Researcher: The surface in question is a set of strands and adjoining loops on a DUF6894 domain-containing protein from Alphaproteobacteria. An antibody Fv covers it, and each chain is numbered sequentially.

The target is: MPKYFIDVAEGTHFIEDEVGTILPDRESGRQVALQSLSDMIKEDLPTGENQTFIATVRDEQGEESYCAKITLSARSSTPLA

The starting Fv is: VH: EVQLQQSGPELVKPGASVKMSCKASGYTFDFFNIHWVKQKPGQGLEWIGYIDPDDGETKYNEKFKGKATLTSDKSSSTAYMELSSLTSEDSAVYYCAREFLYQYWGQGTLVTVSA VL: DIVMTQSPATLSVTPGDRVSLSCRASQSISDYLHWYRQKSHESPRLLIKYATSLSSGIPSRFSGSGSGSDFTLSINSVEPEDVGVYYCQNSPNGLTTFGSGTKLEIK

The two are predicted to dock like this:
Amino acid sequence: MPKYFIDVAEGTHFIEDEVGTILPDRESGRQVALQSLSDMIKEDLPTGENQTFIATVRDEQGEESYCAKITLSARSSTPLA
Amino acid sequence: EVQLQQSGPELVKPGASVKMSCKASGYTFDFFNIHWVKQKPGQGLEWIGYIDPDDGETKYNEKFKGKATLTSDKSSSTAYMELSSLTSEDSAVYYCAREFLYQYWGQGTLVTVSA
Amino acid sequence: DIVMTQSPATLSVTPGDRVSLSCRASQSISDYLHWYRQKSHESPRLLIKYATSLSSGIPSRFSGSGSGSDFTLSINSVEPEDVGVYYCQNSPNGLTTFGSGTKLEIK
Repeated sequence: MPKYFIDVAEGTHFIEDEVGTILPDRESGRQVALQSLSDMIKEDLPTGENQTFIATVRDEQGEESYCAKITLSARSSTPLA
Repeated sequence: EVQLQQSGPELVKPGASVKMSCKASGYTFDFFNIHWVKQKPGQGLEWIGYIDPDDGETKYNEKFKGKATLTSDKSSSTAYMELSSLTSEDSAVYYCAREFLYQYWGQGTLVTVSA
Repeated sequence: DIVMTQSPATLSVTPGDRVSLSCRASQSISDYLHWYRQKSHESPRLLIKYATSLSSGIPSRFSGSGSGSDFTLSINSVEPEDVGVYYCQNSPNGLTTFGSGTKLEIK
């Protein structure tokens, strides 16, 4: 079964996957990438009004077959601001 | 395969402007910032700034504010840099590079400012 | 502003030599320090990321060490193809500073 590498970024902080995960196909890689983004947001609540999260799926040849981006845009409500 | 293809060499006169391009392929263009780096002949690397192609947001090294203008075009997957009010100090090779960790670089654009 | 100072400016060696290149930051940058090599007439190439991790495809004779403000790139047995200029880079929050470079030459 092929091996896939899921690189993740939060803002300018980048974590390259040096280990990889053996998965049956590209669809499984896509699903893992999306799960990784969800987990990052859940565990590392953004401290600013805007934040980006990116996951990239690479194969063993270094080809980037899938990339997903989540953008947080948050603003305060100001009824008393 | 991720590639950044830069426009060809430019010979320009002092006081003019020049606009160069960096065409990206092999990835989703608007997901990653494009950085620009200057290198004068026989000298080191100097960071100019970056552009976020998604929304056009830019950040500049203070030394290049007013000198360089970064833009991009999502539909053509191309980033641009314009240099204004050229002097001999602007003669250099200019590189584009994709974040993160500048793993992918263009081949460079040579700009020669000659009276 | 962070200043990245590299030494020596030029290093002349014989193939097979073990060499070390220094990079110092004017203040602590944790491990946000990366190393590049630029061969003549080529674009820079990433060698070491986050002070110690080899980039993909880089020979194991290259290694990085250090943290905080003092960093070292080592080549345990220099080969002729290693000729070029080596740059350290600090890039916190997307803002980038390059060191002055160390030129590696073969005698």

How do they meet?

Modeller: Heavy-chain F31 and F32 lie against target C67, while heavy-chain F100 and L101 meet target F14. Salt bridges join heavy-chain D54 to target K69, heavy-chain R98 to target E64, and light-chain K49 to target E16 and E18. These structures, and every verdict on whether a swap strengthens, weakens or preserves binding, are computed rather than measured.

Researcher: What does heavy-chain F32G, in CDR-H1, do?

Modeller: Predicted affinity is lower. The phenylalanine covers target I54 and C67, and with glycine the Fv has no reliable placement. Removing the side chain probably leaves that nonpolar patch bare. The starting Fv remains our working design.

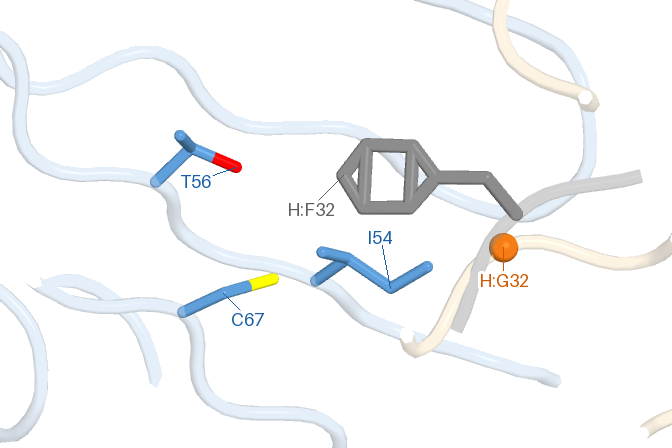
Heavy-chain F32G beside target I54, T56 and C67, with the old side chain gray, the new one orange and target residues blue. Here and below, any dashes link polar atoms that lie close in one sampled model; the discussion ignores those that don't recur across predictions.

Researcher: And heavy-chain G26K, in the same loop?

Modeller: This mutant has higher predicted affinity and becomes the working design. Glycine only grazes target E64, and lysine grazes both E63 and E64. Such light contact explains little, though a positive charge near two glutamates plausibly helps.

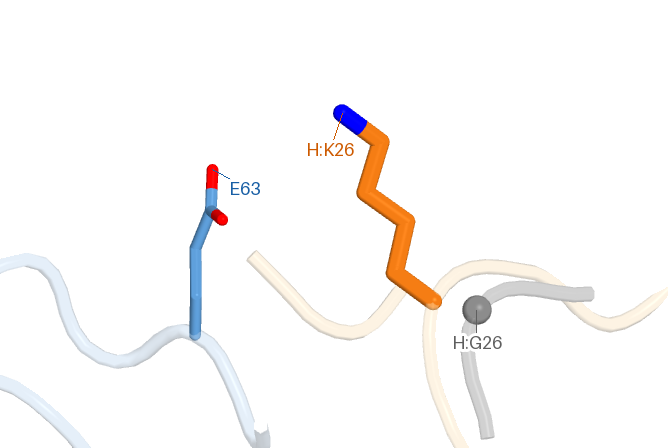
Heavy-chain G26K beside target E63.

Researcher: What about light-chain Y50F, in CDR-L2?

Modeller: Predicted affinity is far lower, so tyrosine stays. It rests on target H13 and hydrogen-bonds to the backbone of target F14. Phenylalanine lacks the hydroxyl, and no convincing complex emerges, suggesting that the present arrangement depends on that bond.

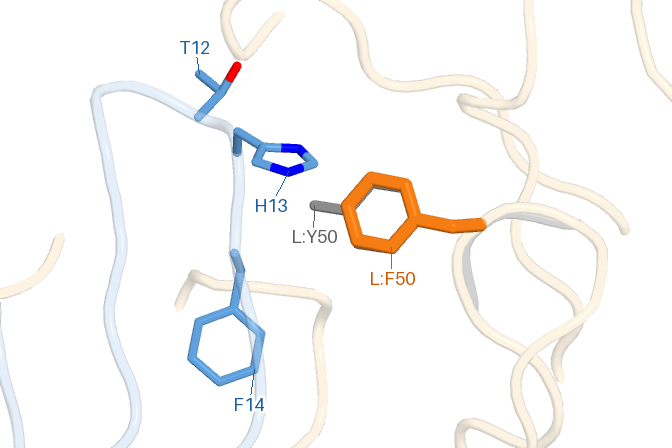
Light-chain Y50F with target T12, H13 and F14.

Researcher: How does heavy-chain D30N/F31Y/D54N fare?

Modeller: It comes out far lower in predicted affinity and is dropped. In the working design, heavy-chain F31 spans target C67, A68 and K69, while heavy-chain D54 pairs with that lysine and D30 brushes it. The mutant's position is uncertain. Neutralizing two acids near a lysine may be costly, but the added hydroxyl could also matter.

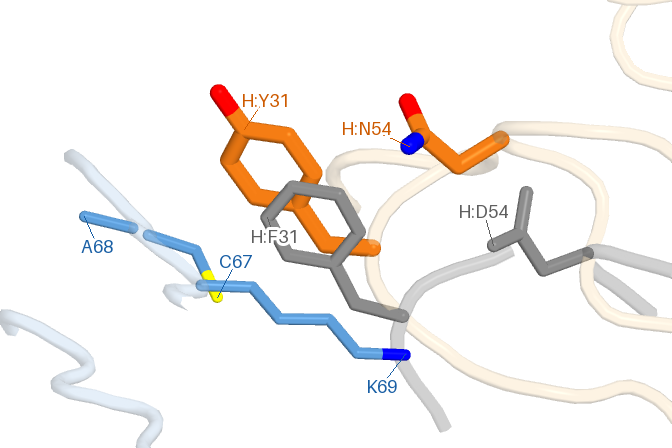
Heavy-chain F31Y/D54N with target C67, A68 and K69.

Researcher: Suppose heavy-chain T28K/F32L comes with light-chain L54T.

Modeller: Predicted affinity is again far lower, and none is kept. Heavy-chain T28 only skims target C67, as light-chain L54 does target E18. Heavy-chain F32 has the firmer contacts, with target I54 and C67, but three swaps and no dependable structure leave the cause open.

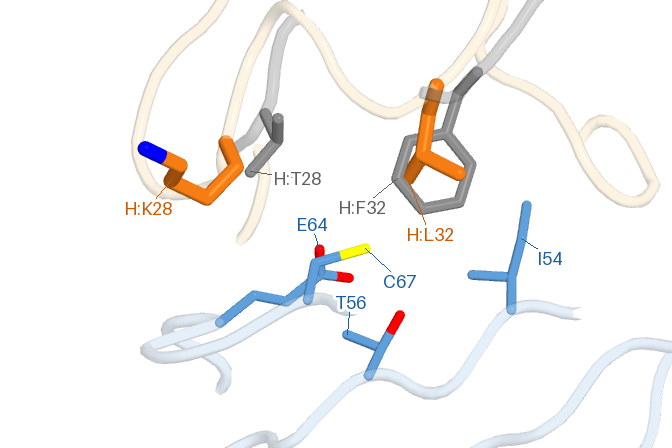
Heavy-chain T28K/F32L near target I54, T56, E64 and C67.

Researcher: What happens with heavy-chain L101P, in CDR-H3?

Modeller: The swap gives far lower predicted affinity and is set aside. Leucine leans on target F14, whereas the mutant finds no clear way to sit. Proline shortens the side chain's reach and restricts the backbone, which the loop may not accommodate with its current neighbours.

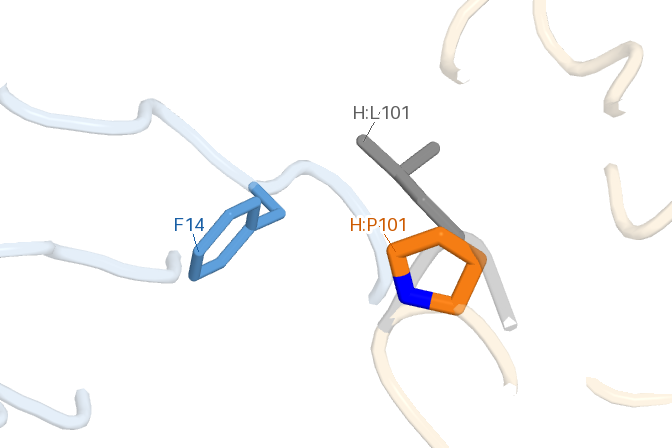
Heavy-chain L101P beside target F14.

Researcher: And heavy-chain D54E/L101P/Y102K?

Modeller: Predicted affinity is higher, and all three enter the working design. Heavy-chain E54 keeps the salt bridge to target K69, and heavy-chain P101 meets target F14. Where tyrosine has no lasting contact, heavy-chain K102 lies against target F14 and E16 and forms a salt bridge with the latter, despite the like charge of target R58 nearby.

The wider interface shifts too. Heavy-chain E1 and V2 gain backbone hydrogen bonds to target Q61 and G62, and heavy-chain K26 settles against target E63. Light-chain K49 loses both salt bridges, and heavy-chain F100 leaves target I54. Since proline alone fares badly, its companions apparently compensate, perhaps through the new charge pair.

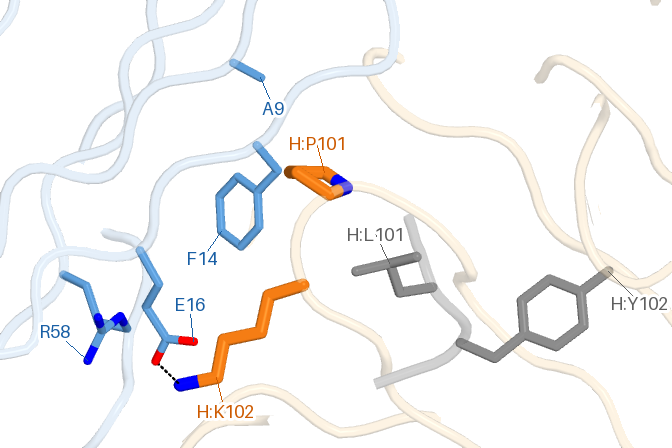
Heavy-chain L101P/Y102K with target A9, F14, E16 and R58, the old binder laid onto the new pose.

Researcher: What of heavy-chain F32L/K102F with light-chain S56Y?

Modeller: Far lower predicted affinity rules it out. Heavy-chain K102 and light-chain S56 both engage target E16, by salt bridge and hydrogen bond respectively, and heavy-chain F32 covers target I54 and C67. The mutant cannot be placed reliably. Two aromatic rings may suit the glutamate poorly, though the leucine could contribute.

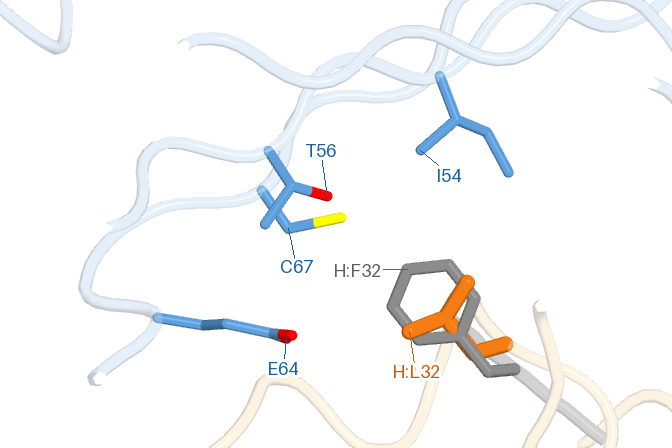
Heavy-chain F32L near target I54, T56, E64 and C67.

Researcher: And heavy-chain K26G/K102F with light-chain G94N?

Modeller: This too is far lower in predicted affinity, so the working design stands. Heavy-chain K26 contacts target E63 and shares a backbone hydrogen bond with E64, heavy-chain K102 pairs with target E16, and light-chain G94 has no steady partner. No trustworthy complex results. Losing two positive charges beside acidic residues is a plausible cause, but neither is isolated.

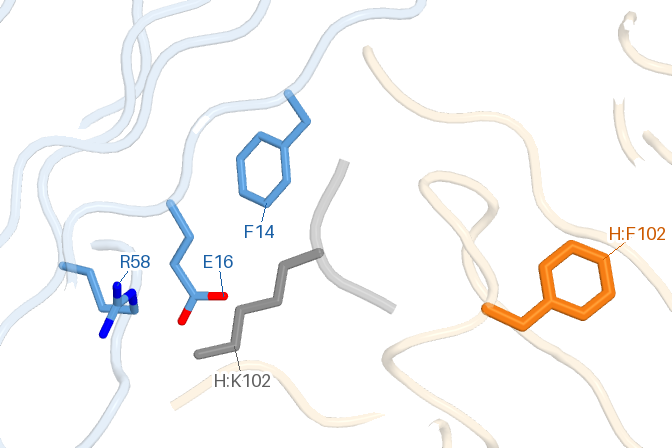
Heavy-chain K102F with target F14, E16 and R58, the mutant laid onto the earlier design's pose.

Researcher: What does light-chain S91N do in CDR-L3?

Modeller: Predicted affinity is essentially unchanged, and serine stays. Neither side chain holds on to the target. Heavy-chain F31 loses its contact with target A68, apparently at little cost.

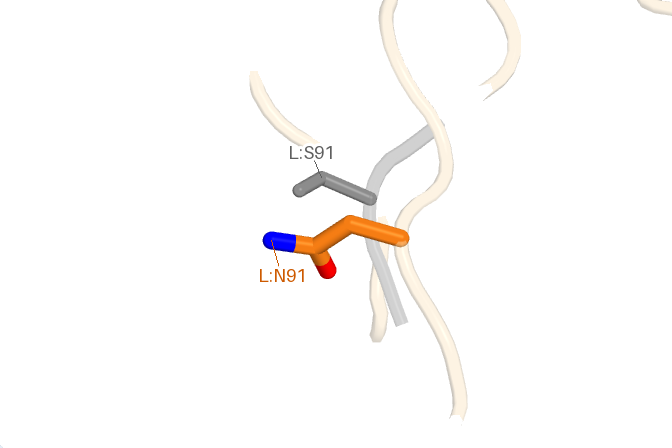
Light-chain S91N, with no target residue close enough to draw.

Researcher: How about heavy-chain F100L/Y104D with light-chain Y50D?

Modeller: The set is lower in predicted affinity and is not adopted. Heavy-chain L100 retains target T12 and F14 but loses A9, and heavy-chain D104 gives up faint contact with target G62 and E64. Light-chain Y50, by now hydrogen-bonded to the backbone of target T12, becomes an aspartate resting on target H13. Heavy-chain V2 also loses its backbone bond, though new contacts appear, including heavy-chain P101 with target T56. Adding two acids against an acid-rich surface may outweigh those gains.

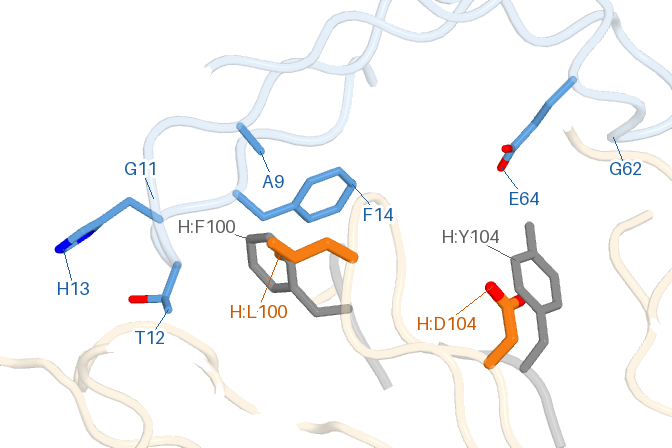
Heavy-chain F100L/Y104D with target residues including A9, T12, F14, G62 and E64.

Researcher: What does light-chain Y50F do in the current working design?

Modeller: Here predicted affinity is higher, and the swap is kept. The hydrogen bond to target T12 gives way to ring packing against target H13 and F14. Heavy-chain P101 shifts from target F14 to D7 and V8, heavy-chain F32 gains target T56, and heavy-chain K102 stops packing against target F14 and E16 while retaining its salt bridge. The same swap thus has opposite outcomes in two backgrounds, possibly because the remodelled CDR-H3 makes the hydroxyl dispensable.

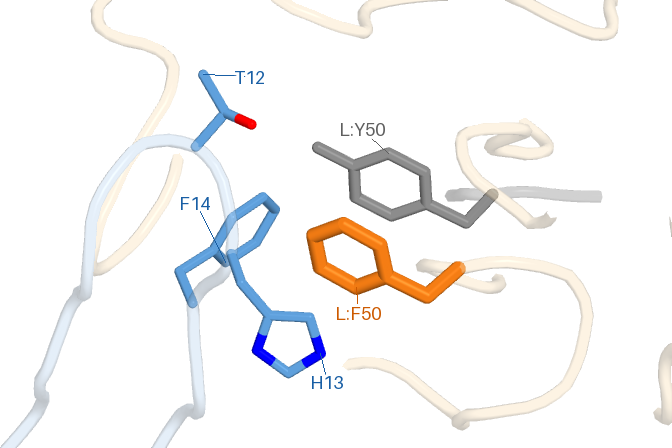
Light-chain Y50F beside target T12, H13 and F14.

Researcher: And heavy-chain F32A?

Modeller: Predicted affinity is far lower, so phenylalanine remains. Its ring reaches target I54, T56 and C67, while alanine holds none of them. Heavy-chain P101 also slips from target D7, V8 and I54 back to F14. As with glycine, the residue seems too small for this patch.

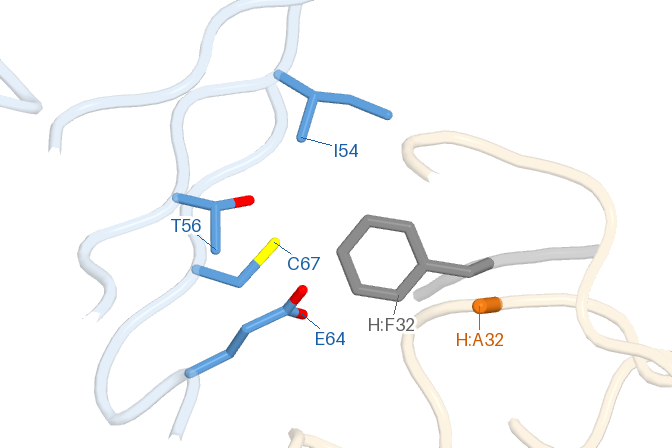
Heavy-chain F32A near target I54, T56, E64 and C67.

Researcher: What follows from heavy-chain K102E?

Modeller: The charge reversal leaves predicted affinity far lower and is discarded. Lysine pairs with target E16 while lying against target R58. Glutamate might seem a match for that arginine, yet the mutant has no well-defined placement. The nearby target acids, E16 and D7, probably matter more.

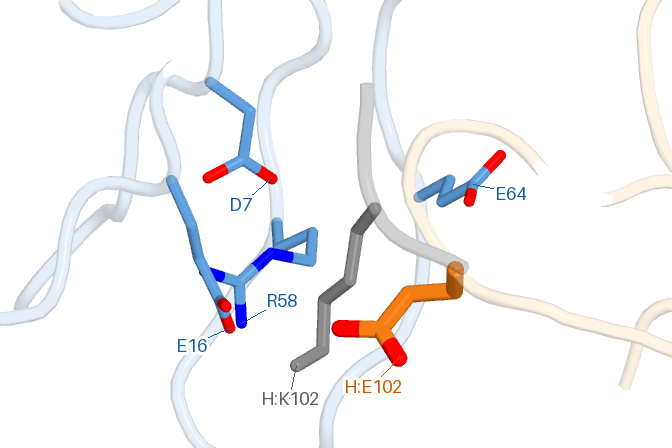
Heavy-chain K102E with target D7, E16, R58 and E64.

Researcher: How does light-chain K49M/S55A/G94S compare?

Modeller: Its predicted affinity is lower, and the working design holds. Light-chain K49, a framework residue, now touches target F14 and again forms a salt bridge with E16. Light-chain S55 hydrogen-bonds to the same glutamate, and light-chain G94 brushes target T12. None of the replacements keeps a steady contact. Stripping two polar partners from target E16 is the likeliest explanation.

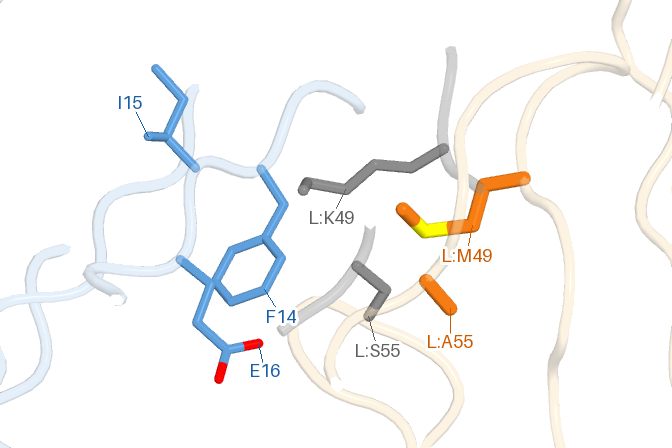
Light-chain K49M/S55A with target F14, I15 and E16.

Researcher: And light-chain S55K alone?

Modeller: Lower predicted affinity means serine stays. Its hydrogen bond to target E16 disappears, and lysine makes no salt bridge in return. As in the previous mutant, heavy-chain F32 loses target T56 and heavy-chain P101 loses target D7 and V8. A short hydrogen-bonding group seems to fit here better than a long, complementary charge.

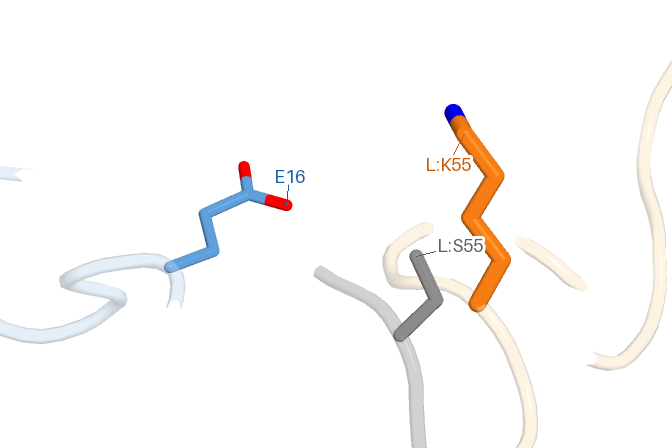
Light-chain S55K beside target E16.

Researcher: What about heavy-chain F32I/F100V with light-chain G94Y?

Modeller: Together they give higher predicted affinity and join the working design. Heavy-chain I32 keeps only target C67, heavy-chain V100 still meets target A9, T12 and F14, and light-chain Y94 packs against target T12, which glycine hardly reaches. Heavy-chain D52 gains a salt bridge to target K69, and heavy-chain K102 gains packing with target D7 and E16. Heavy-chain Y104 loses a hydrogen bond to target E64, and light-chain S56 loses packing with target E16. Compact, branched side chains may let the surfaces settle differently, but no single swap can take the credit.

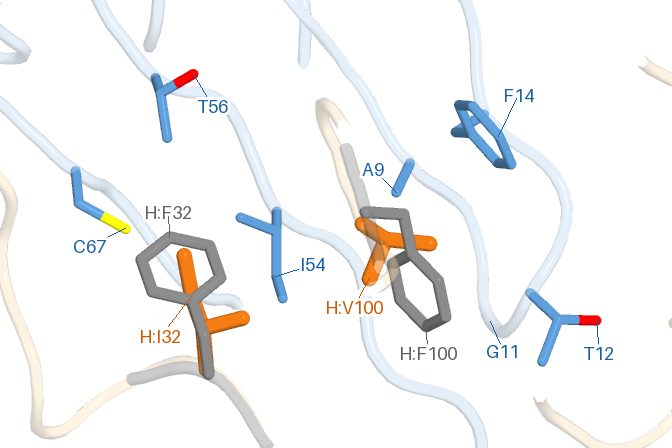
Heavy-chain F32I/F100V with target residues including A9, T12, F14, I54 and C67.

Researcher: And light-chain L95R, in CDR-L3?

Modeller: Predicted affinity stays about level, so leucine is retained. Neither residue has a lasting target contact. Light-chain K49 loses its packing against target E16 and light-chain S55 its hydrogen bond, and the contacts do not explain why this costs so little.

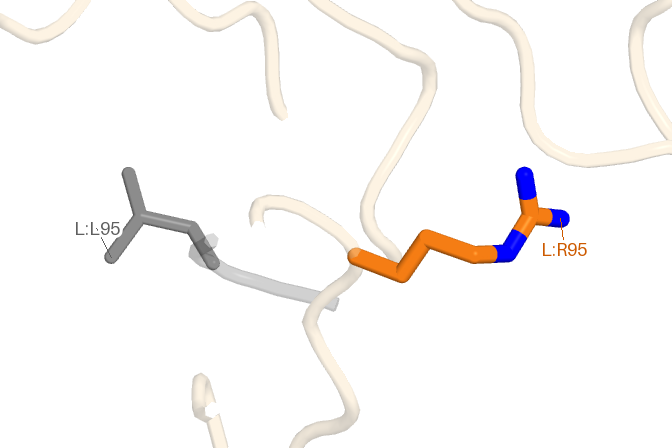
Light-chain L95R, the old binder laid onto the new pose, with no target residue close enough to draw.

Researcher: Which design is best overall?

Modeller: The one carrying heavy-chain G26K/F32I/D54E/F100V/L101P/Y102K and light-chain Y50F/G94Y. Its predicted affinity is far higher than the starting Fv's, and its interface is modelled with confidence.

Its sequence is: VH: EVQLQQSGPELVKPGASVKMSCKASKYTFDFINIHWVKQKPGQGLEWIGYIDPEDGETKYNEKFKGKATLTSDKSSSTAYMELSSLTSEDSAVYYCAREVPKQYWGQGTLVTVSA VL: DIVMTQSPATLSVTPGDRVSLSCRASQSISDYLHWYRQKSHESPRLLIKFATSLSSGIPSRFSGSGSGSDFTLSINSVEPEDVGVYYCQNSPNYLTTFGSGTKLEIK

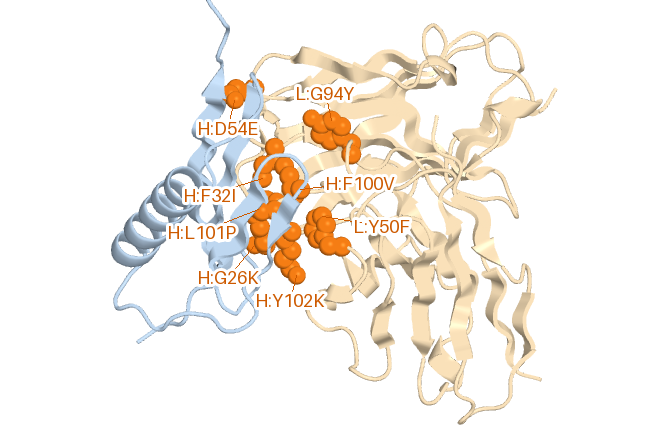
The whole final complex, with the target pale blue, the binder pale orange and side chains that differ from the start as orange spheres.

Researcher: What does this target want from a binder?

Modeller: The predictions favor nonpolar packing on the strands, flanked by matched charges. Target C67 takes heavy-chain F31 and a substantial hydrophobic residue at heavy-chain 32, either phenylalanine or isoleucine. The stretch from target D7 to F14 suits heavy-chain V100 and P101, along with aromatic rings at light-chain 50 and 94.

Around that core, they favor lysines at heavy-chain 102 and light-chain 49 and serines at light-chain 55 and 56, all facing target E16. Heavy-chain K26 and R98 complement target E63 and E64, acids at heavy-chain 52 and 54 pair with target K69, and the heavy-chain N-terminus makes backbone bonds to target Q61 and G62.

They disfavor tiny residues at heavy-chain 32, an acid at heavy-chain 102, lysine at light-chain 55, and combinations that neutralize the partners of target E16 or K69. Heavy-chain P101 and light-chain F50 are favored only in suitable company, so a swap rejected in one background can merit another look once its surroundings change.